Target, a DUF5666 domain-containing protein from Pseudomonadota: MFNRKGALLSLSLLLTAPLAVAHHSTANFDQTKEQTITGVVSYFAFTNPHSYIDLEATADPQSGKAEPYKVFAPGRVLLIRYDWLLPDLKAGDKVTITGAPDRKDPHFMYLKSITFASGKVWQRSQQIPE

Starting antibody Fv, with each chain numbered sequentially from its first residue: VH: DVQLQESGPSLVKPSQTLSLTCSVTGDSVTSNSWSWIRKFPGNRLEYMGYVSQSGSAYYNPSLKSRISITRDTSKNQYYLDLNSVTTEDTATYYCANYNGYYWGQGTLVTVSA VL: DIVLTQSPATLSVTPGNSVSLSCRASQSIDIFLHWYQQKSHESPRLLIKAADLRMSGIPSRFSGSGSGTDFTLSINSVETEDFGMYFCQQLYSEPWTFGGGTKLEIK

Predicted structure:
């Protein structure tokens, strides 16, 4: 479906802002790279067309200094349909996130996987469009 | 394709420990979260718990300290131990992945003196 | 614990007719609801995930709808292989509880 959505998105690009935004926002992230951060959630937006997680986290366990990160994710419907089973991710939850860094600022990331405090992992399916 | 198969005793005496094994093929036991679910006489289903991808476990509070769910990565298996069983633990026991995509055939365990 | 109440407990239907099965949650569960079928002597089979997403290989006569607290599984033109038990399960909050089931039987 998403292999053909490139064509559908192209056909609808001038008519639908959500398709254009989804297509361009994922292009800002270097999907060939991964970085892993560990920290404490400050806010979770569980919304369409995109979700995001704000957290105070570190990529360097040696430093121990937390910095603000924003991690973008697929929208609520896609998250649920691809087995996001912890809808109550909330401020104070400790998580480990792996994701693709933004090409300009690695404090912005696109979610590939998250490990919750429970030890459960959600991993982005390759079937979810980038 | 992922396949799950329960094994263990079909009869357990009260006060003993019920121990079951789930053998997983077609996926690594570390690549999913794996659960135990039971169906009582009368068609009531109970989610018992799971072992997560990291090896941590979740247990239904109704089972509290009686339950343990563990795994063995070298055998590609995970296990249920349910302590101090009573006749009320008589049920068909299923292994399944945590979100219900794959289920074993189920094994009936009867708790009787 | 979130309670799921399924109704009716038993639904008798002549093959070819359509039916709707209800699942009501004691609090909002968003769309975190799965529907399972369990025929005699079989394991549960996941039919619908996330309230309305039909699993691959499930006939199109099965459909799900609802959000929040009120959910429906619809079966258009029931076939003889459809008789058995139907369960809903919430995956919103642990423990992930099941409904009490609806038995679909031949009229």
């Amino acid at each position: 479906m998403f292999n053909r959505k490139g064509a559908l998105l192209s056909l609808s690009l001038l008519l639908t802002a959500p398709l254009a935004v989804a297509h361009h926002s994922t292009a800002n992230f270097d999907q060939t790279k991964e970085q892993t951060i560990t920290g404490v959630v400050s806010y979770f937006a569980f919304t369409n067309p995109h979700s995001y997680i704000d957290l105070e986290a570190t990529a360097d366990p040696q430093s121990g200094k937390a910095e603000p990160y924003k991690v973008f994710a697929p929208g609520r419907v896609l998250l649920i349909r691809y087995d996001w089973l912890l809808p109550d991710l909330k401020a104070g939850d400790k998580v480990t996130i792996t994701g693709a860094p933004d090409r300009k600022d690695p404090h912005f990331m696109y979610l590939k996987s998250i490990t919750f405090a429970s030890g459960k992992v959600w991993q982005r399916s390759q079937q979810i469009p980038e | 394709d992922v396949q799950l198969q329960e094994s263990g005793p079909s009869l357990v005496k009260p006060s003993q420990t019920l121990s079951l094994t789930c053998s997983v093929t077609g996926d690594s036991v570390t690549s999913n979260s794996w659960s135990w679910i039971r169906k009582f006489p009368g068609n009531r289903l109970e989610y018992m718990g799971y072992v997560s991808q990291s090896g941590s476990a979740y247990y239904n509070p109704s089972l509290k300290s009686r339950i343990s769910i563990t795994r063995d990565t070298s055998k590609n298996q995970y296990y249920l131990d349910l302590n101090s069983v009573t006749t009320e633990d008589t049920a068909t026991y299923y292994c399944a992945n945590y979100n219900g995509y794959y289920w074993g055939q189920g094994t009936l365990v009867t708790v009787s003196a | 614990d979130i309670v799921l109440t399924q109704s009716p407990a038993t639904l008798s239907v002549t093959p070819g007719n359509s039916v709707s099965l209800s699942c009501r949650a004691s609090q909002s569960i968003d769309i975190f609801l799965h529907w399972y079928q369990q025929k005699s002597h079989e394991s549960p089979r996941l039919l619908i995930k996330a309230a309305d997403l039909r699993m691959s290989g499930i006939p199109s006569r099965f459909s799900g709808s609802g959000s929040g607290t009120d959910f429906t599984l619809s079966i258009n033109s029931v076939e003889t292989e459809d008789f058995g038990m139907y369960f809903c399960q919430q995956l919103y909050s642990e423990p992930w509880t099941f409904g009490g089931g609806t038995k679909l039987e031949i009229k």

Every structure and every outcome below is a structure prediction model's opinion of the interface; nothing was measured in a laboratory.

## Mutant 1: heavy S56A, heavy N99Q

The first mutant carried edits S56A and N99Q, both on the heavy chain, and the modelled interface improved over the starting design. Heavy Ser56, in CDR-H2, had only grazed the target's Ser118 and Gly119, and Ala56 kept a faint touch on Ser118. In CDR-H3, heavy Asn99 had hydrogen-bonded to the target's Asp83; the longer Gln99 lay against that residue instead, while light Lys49 gained a salt bridge to it. That added charge pairing may have helped, but the two edits were not separated. Both were carried forward into the reference.

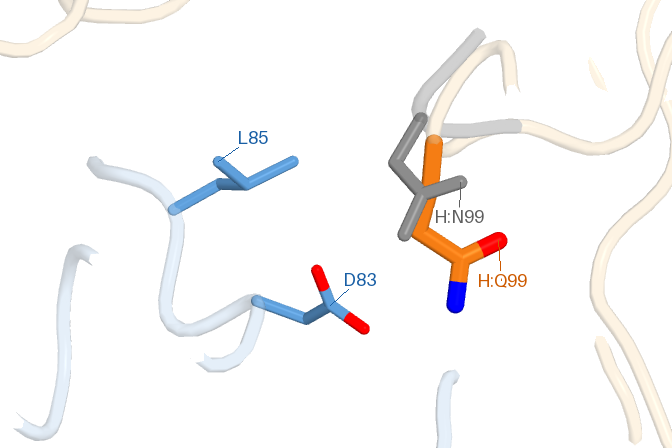
Heavy N99Q beside the target's Asp83 and Leu85, with the old side chain in gray, the new one in orange and the target residues in blue. Throughout, dashed lines are the polar contacts of just the one model drawn; the discussion ignores those that don't recur across predictions.

## Mutant 2: heavy S54G, light I31T

Edits S54G on the heavy chain and I31T on the light chain were computed to be strongly unfavorable. In the reference, heavy Ser54 in CDR-H2 sat against the target's Gly119 and shared a hydrogen bond with it, backbone to backbone. Light Ile31 in CDR-L1 covered Ile80 on a target helix. With both edits, the model no longer placed either residue with any confidence. Glycine is more flexible and threonine more polar than what they replaced, so either could have contributed. The reference stayed as it was.

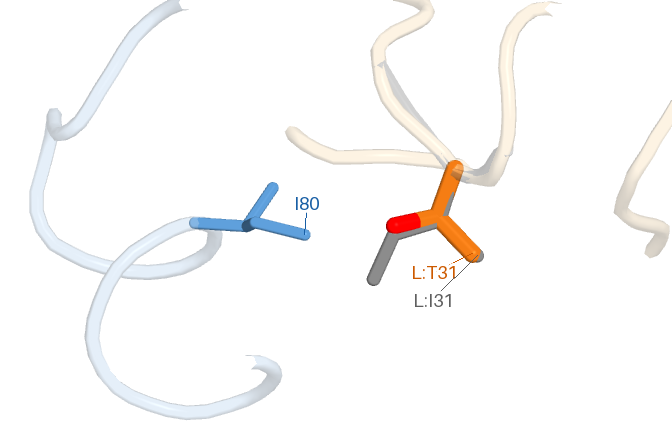
Light I31T, laid onto the earlier design's pose, near the target's Ile80.

## Mutant 3: light I31L

Edit I31L was made alone, again at light position 31, and predicted binding was stronger than the reference's. Light Ile31 had touched only Ile80; Leu31 reached both Val77 and Ile80 on the same target helix. A greasy side chain against two greasy neighbours is a plausible source of the gain. Elsewhere, heavy Tyr98 picked up a hydrogen bond to the target's Lys120, while heavy Tyr101 lost its packing against Asp83. Leu31 joined the reference.

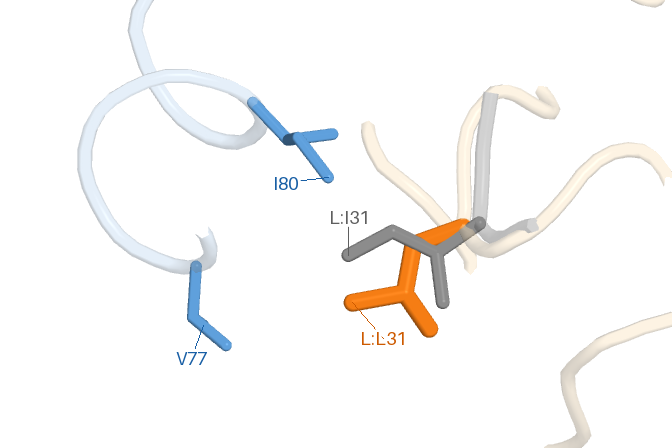
Light I31L with the target's Val77 and Ile80.

## Mutant 4: heavy S54G, light L31N, light L91R

This mutant combined S54G on the heavy chain with L31N and L91R on the light chain, and its computed binding went down by a large margin. Light Leu31 had covered Val77 and Ile80, and light Leu91, in CDR-L3, had rested on the target's Leu85. Heavy Ser54 had again been paired with Gly119. None of the three new residues was given a confident position. Putting a polar and a charged side chain where leucines had met nonpolar target residues probably cost something, but S54G came along too, so the blame cannot be divided. All three edits were dropped.

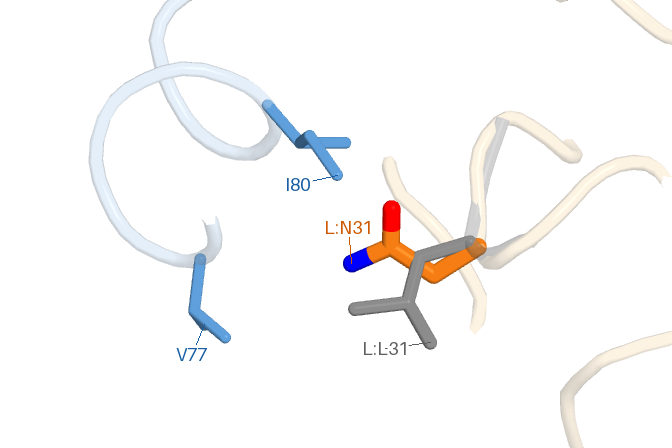
Light L31N, laid onto the earlier design's pose, near the target's Val77 and Ile80.

## Mutant 5: light L53M, light E94Q

Two light-chain edits, L53M and E94Q, were predicted to boost binding. Light Leu53 in CDR-L2 had lain against the target's Arg81; Met53 touched Arg81 and also the neighbouring Tyr82. Light residue 94, in CDR-L3, had no lasting contact as either glutamate or glutamine. The longer, flexible methionine is therefore the likelier contributor, though no mutant tested it alone. Light Phe32 gave up its contact with the target's Leu86. Both edits entered the reference.

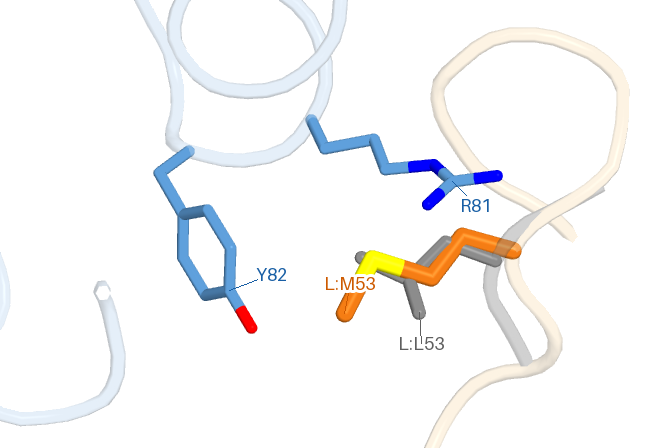
Light L53M with the target's Arg81 and Tyr82.

## Mutant 6: light F32H, light A50M, light Y92N

Three light-chain edits, F32H, A50M and Y92N, together made the modelled interface deteriorate badly. Light Phe32 in CDR-L1 had spanned the target's Phe46, Ile80, Leu85 and Pro87; His32 kept only Ile80 and Leu85. Light Ala50 had met Ile80 and Arg81, and the bulkier Met50 held on to Ile80 alone. Light Tyr92 had covered Pro87, where Asn92 left just a trace of contact. Losing nonpolar coverage across this patch is a reasonable explanation, without singling out one edit. The reference was unchanged.

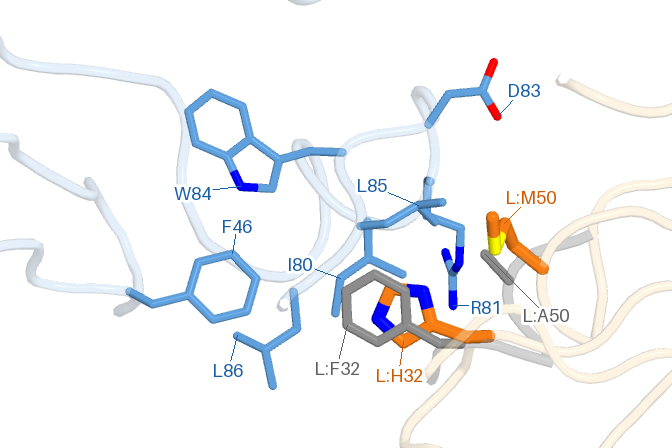
Light F32H and A50M among the target's Phe46, Ile80, Arg81, Asp83, Trp84, Leu85 and Leu86.

## Mutant 7: heavy S33Y, heavy Y50S, heavy A56T

With heavy-chain edits S33Y, Y50S and A56T, predicted binding was weaker than the reference's. The first two moved a tyrosine from CDR-H2 to CDR-H1: Tyr33 now covered the target's Lys120, which Tyr50 had covered before, and Ser50 touched nothing lasting. Thr56 still only brushed Ser118. The exchange was not even, since heavy Tyr98 lost both its packing and its hydrogen bond to Lys120, gaining one to the backbone of Asp83, and light Leu91 came away from Leu85. Crowding by the larger Tyr33 may have played a part. None of the edits was kept.

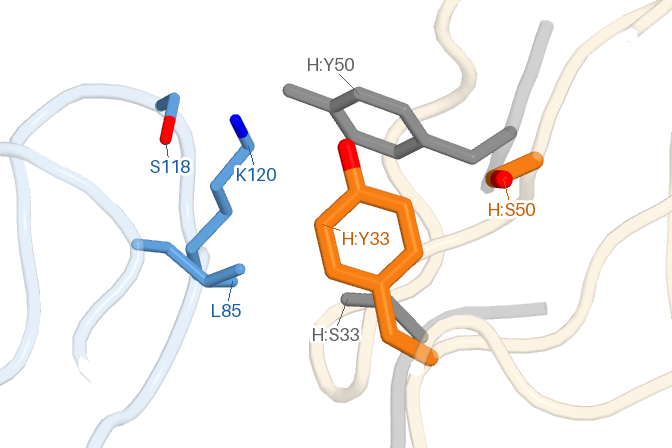
Heavy S33Y and Y50S near the target's Leu85, Ser118 and Lys120.

## Mutant 8: heavy S33A

Edit S33A, made alone on the heavy chain, left computed binding essentially level with the reference. Ser33 had made only marginal contact with the target's Lys120, and Ala33 made none that lasted. A small side chain with so little to lose would be expected to matter little. The reference kept Ser33.

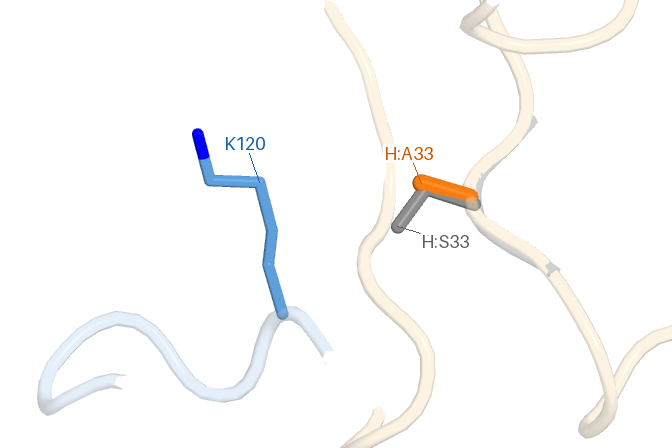
Heavy S33A near the target's Lys120.

## Mutant 9: heavy S33A, light Y92R, light Q94E

This mutant repeated heavy S33A and added Y92R and Q94E on the light chain; it was computed to be favorable against the reference. Light Tyr92 had packed on the target's Pro87, whereas Arg92 formed a salt bridge with Asp88. Light Gln94 had been idle, and Glu94 paired with Lys120. Since S33A had been neutral by itself, the gain probably came from the two new charge pairs, whose shares remain unknown. All three edits were carried forward, returning light position 94 to its starting residue.

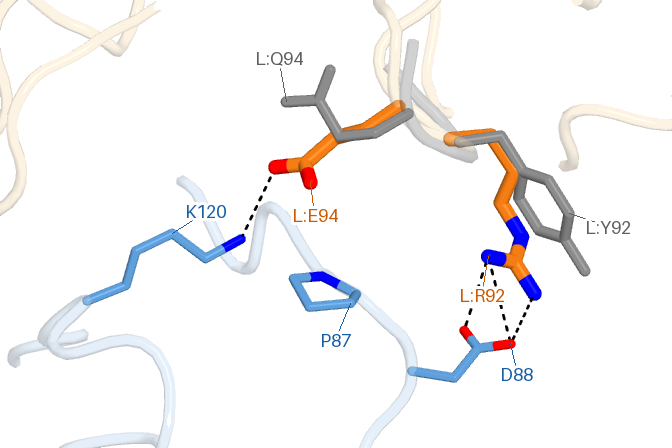
Light Y92R and Q94E with the target's Pro87, Asp88 and Lys120.

## Mutant 10: light M53Y, light L91Y

Light-chain edits M53Y and L91Y were predicted to diminish binding. Tyr53 still lay on the target's Arg81 but lost Met53's contact with Tyr82. Tyr91 stayed on Leu85, just as Leu91 had. The larger changes were nearby: light Arg92 traded its salt bridge with Asp88 for contact with Leu86, and heavy Tyr98 lost its hydrogen bond to Lys120. Added bulk may have disturbed these neighbours, but which tyrosine was responsible is unclear. The reference stood.

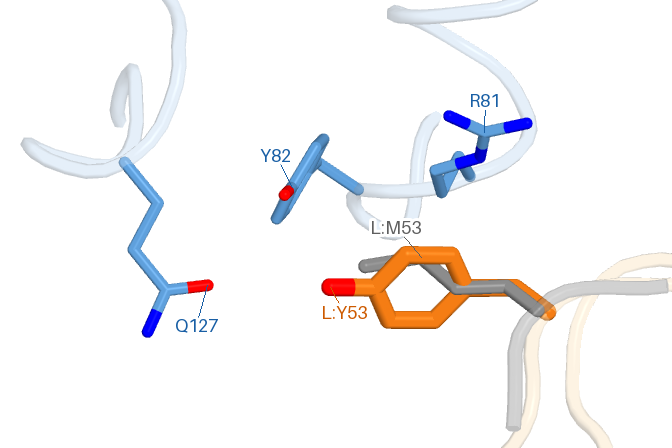
Light M53Y near the target's Arg81, Tyr82 and Gln127.

## Mutant 11: light F32V, light A50Q, light W96Y

Edits F32V, A50Q and W96Y, all on the light chain, gave a modelled interface worse than the reference's, and the binder's pose shifted. Phe32 had covered Phe46, Ile80 and Leu85; the smaller Val32 kept only Leu85. Gln50 gained hydrogen bonds to the backbone of Ile80 and Trp84, and Tyr96 bonded to Lys120 where Trp96 had rested on Leu85. Light Asp52, however, lost its salt bridge with Arg81. The new polar contacts apparently did not repay the lost aromatic cover and charge pairing. No edit was retained.

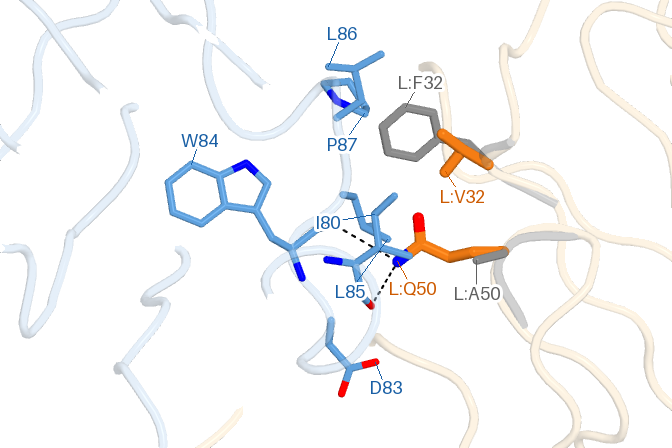
Light F32V and A50Q, with the old binder laid onto the new pose, around the target's Ile80, Asp83, Trp84, Leu85, Leu86 and Pro87.

## Mutant 12: light D52L, light R92F

Light-chain edits D52L and R92F sent computed binding down sharply. Asp52, in CDR-L2, had formed a salt bridge with the target's Arg81, and Leu52 found no lasting partner. Arg92 had paired with Asp88; Phe92 moved onto Leu86. Light Ala50 also lost its contacts with Ile80 and Arg81. Two charge pairs vanished at once, a likely reason for the size of the drop, though their separate costs are unknown. The reference kept both charged residues.

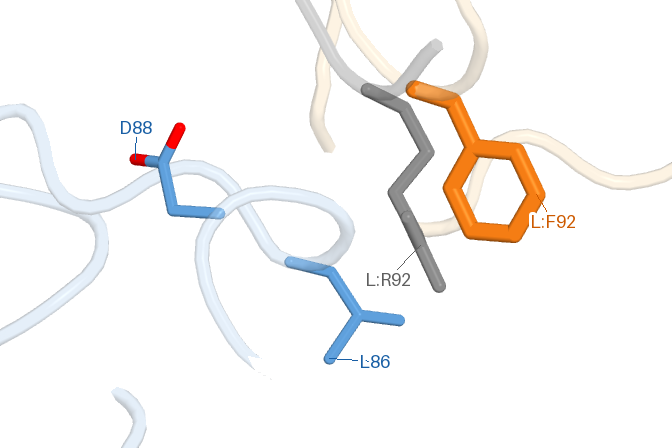
Light R92F near the target's Leu86 and Asp88.

## Mutant 13: heavy Y98R, light F32Y

Heavy Y98R combined with light F32Y came out about even with the reference. Tyr98 had contacted Leu85 and Lys120; Arg98 stayed on Leu85, dropped Lys120 and hydrogen-bonded to the backbone of Val121. Light Tyr32 kept Ile80, lost Phe46 and Leu85, and gained Pro87 plus a hydrogen bond to the backbone of Trp84. Gains and losses may have offset each other, but the edits were tested only as a pair. Neither was adopted.

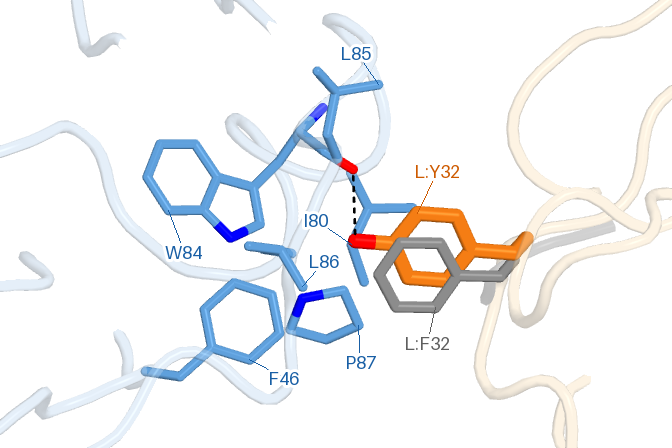
Light F32Y among the target's Phe46, Ile80, Trp84, Leu85, Leu86 and Pro87.

## Mutant 14: light K49R

Edit K49R, alone on the light chain, was computed to be unfavorable. Lys49 sits in the framework beside CDR-L2 and hydrogen-bonded to the backbone of the target's Arg81. Arg49 made the same bond and kept the positive charge, so the contacts do not explain the loss. Lys49 remained in the reference.

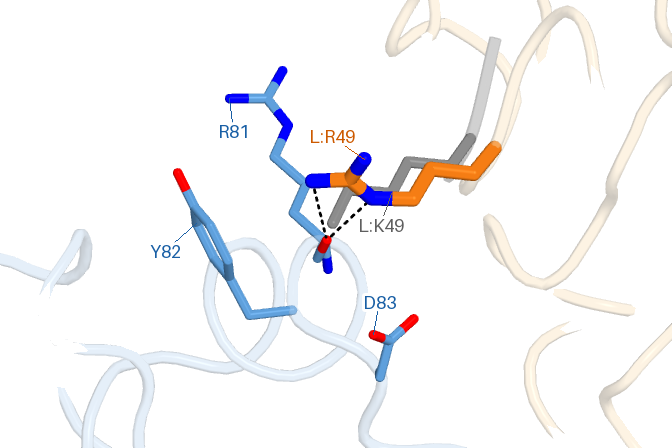
Light K49R near the target's Arg81, Tyr82 and Asp83.

## Mutant 15: heavy S52T, light D52F

Predicted binding was far weaker with heavy S52T and light D52F. Heavy Thr52 kept Ser52's contacts with the target's Gly119 and Lys120. Light Phe52 lost Asp52's salt bridge with Arg81 and merely skimmed Val77, while light Met53 came off Tyr82. The missing negative charge is the more visible damage, although S52T was never tested alone. Both edits were discarded.

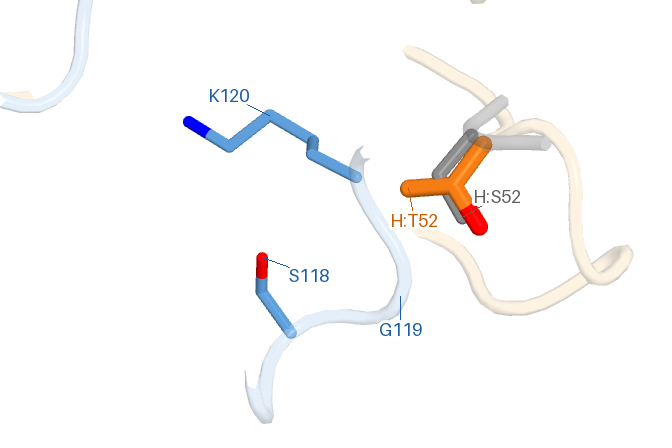
Heavy S52T near the target's Ser118, Gly119 and Lys120.

## Mutant 16: heavy Y101F, light R92S

Heavy Y101F and light R92S together brought a large fall in computed binding. Heavy Tyr101, in CDR-H3, had hydrogen-bonded to the target's Asp83; Phe101, lacking the hydroxyl, could only pack there. Light Ser92 was too short and uncharged to replace Arg92's salt bridge with Asp88, and it scarcely met Leu86. Both losses left an acidic target residue less well satisfied, which may underlie the drop. The reference did not change.

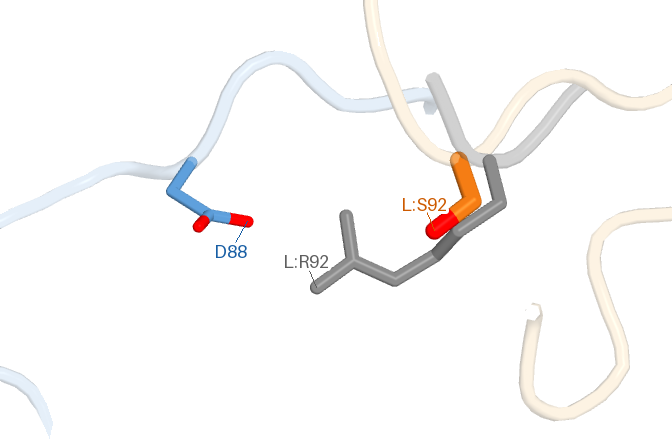
Light R92S near the target's Asp88.

## Mutant 17: heavy Q53Y, light M53F

Heavy Q53Y and light M53F made the modelled interface deteriorate relative to the reference. Heavy Gln53 had packed on the target's Val121 and hydrogen-bonded to its backbone; Tyr53 kept only the packing. Light Phe53 stayed on Arg81 but lost Tyr82. Around them, heavy Tyr50 and Ser52 no longer packed on Lys120, and heavy Tyr98 lost its hydrogen bond there. The reduced hold on Lys120 may account for the result, without showing which edit caused it. Neither was carried forward.

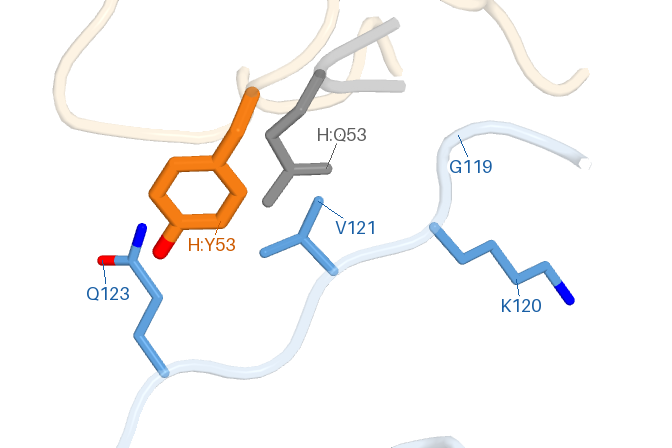
Heavy Q53Y near the target's Gly119, Lys120, Val121 and Gln123.

## The final design

Mutant 9 remained the best design, with a modelled interface far better than the starting one. It differs from the start by S33A, S56A and N99Q on the heavy chain and I31L, L53M and Y92R on the light chain.

Final Fv, heavy and light chains: VH: DVQLQESGPSLVKPSQTLSLTCSVTGDSVTSNAWSWIRKFPGNRLEYMGYVSQSGAAYYNPSLKSRISITRDTSKNQYYLDLNSVTTEDTATYYCANYQGYYWGQGTLVTVSA VL: DIVLTQSPATLSVTPGNSVSLSCRASQSIDLFLHWYQQKSHESPRLLIKAADMRMSGIPSRFSGSGSGTDFTLSINSVETEDFGMYFCQQLRSEPWTFGGGTKLEIK

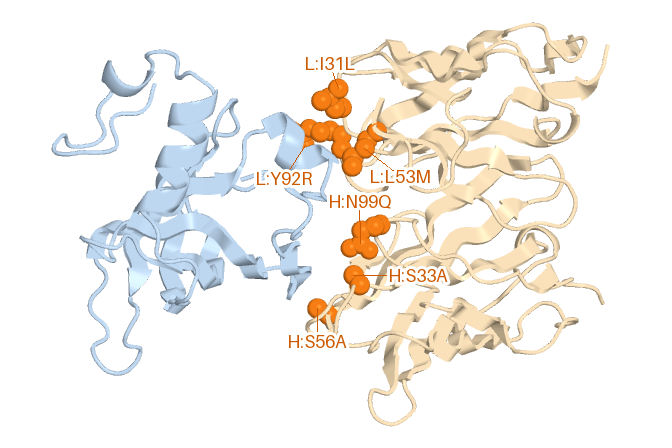
The whole final complex, with the target in pale blue, the binder in pale orange and the side chains that differ from the start as orange spheres.

## What this target wants from a binder

The predictions favor a light chain that covers the target's nonpolar patch and matches the charges around it. Leucine at light 31 suits Val77 and Ile80, and was the one choice there supported by a solo edit. Phenylalanine at 32, alanine at 50, leucine at 91 and tryptophan at 96 fill out the patch around Ile80 and Leu85. Their replacements mostly fared worse, always in combinations; tyrosine at 32 held level alongside heavy Y98R. At 53, methionine appeared in an improved mutant, whereas tyrosine and phenylalanine appeared in weaker ones.

Charge pairing is the second theme. Aspartate at light 52 faces Arg81, and both mutants that removed it fell far behind. Arginine at light 92 faces Asp88 and glutamate at 94 faces Lys120; they arrived together, so their shares are unknown. Lysine is favored over arginine at light 49, for reasons the contacts do not show.

On the heavy chain, tyrosine at 50, serine at 52 and 54, and glutamine at 53 line the strand around Gly119, Lys120 and Val121. Glycine at 54 appeared in two of the poorest mutants, never alone. Glutamine at 99 and tyrosine at 101 address Asp83, and the latter's hydroxyl seems worth keeping. Position 98 may tolerate arginine, while position 33 accepts serine or alanine equally.

What to avoid, on these predictions, is polar replacement of the nonpolar light-chain contacts, loss of the charged partners, and extra aromatic bulk at light 53 or heavy 53. Most of these warnings rest on combined edits, so single changes would be the clearest next test.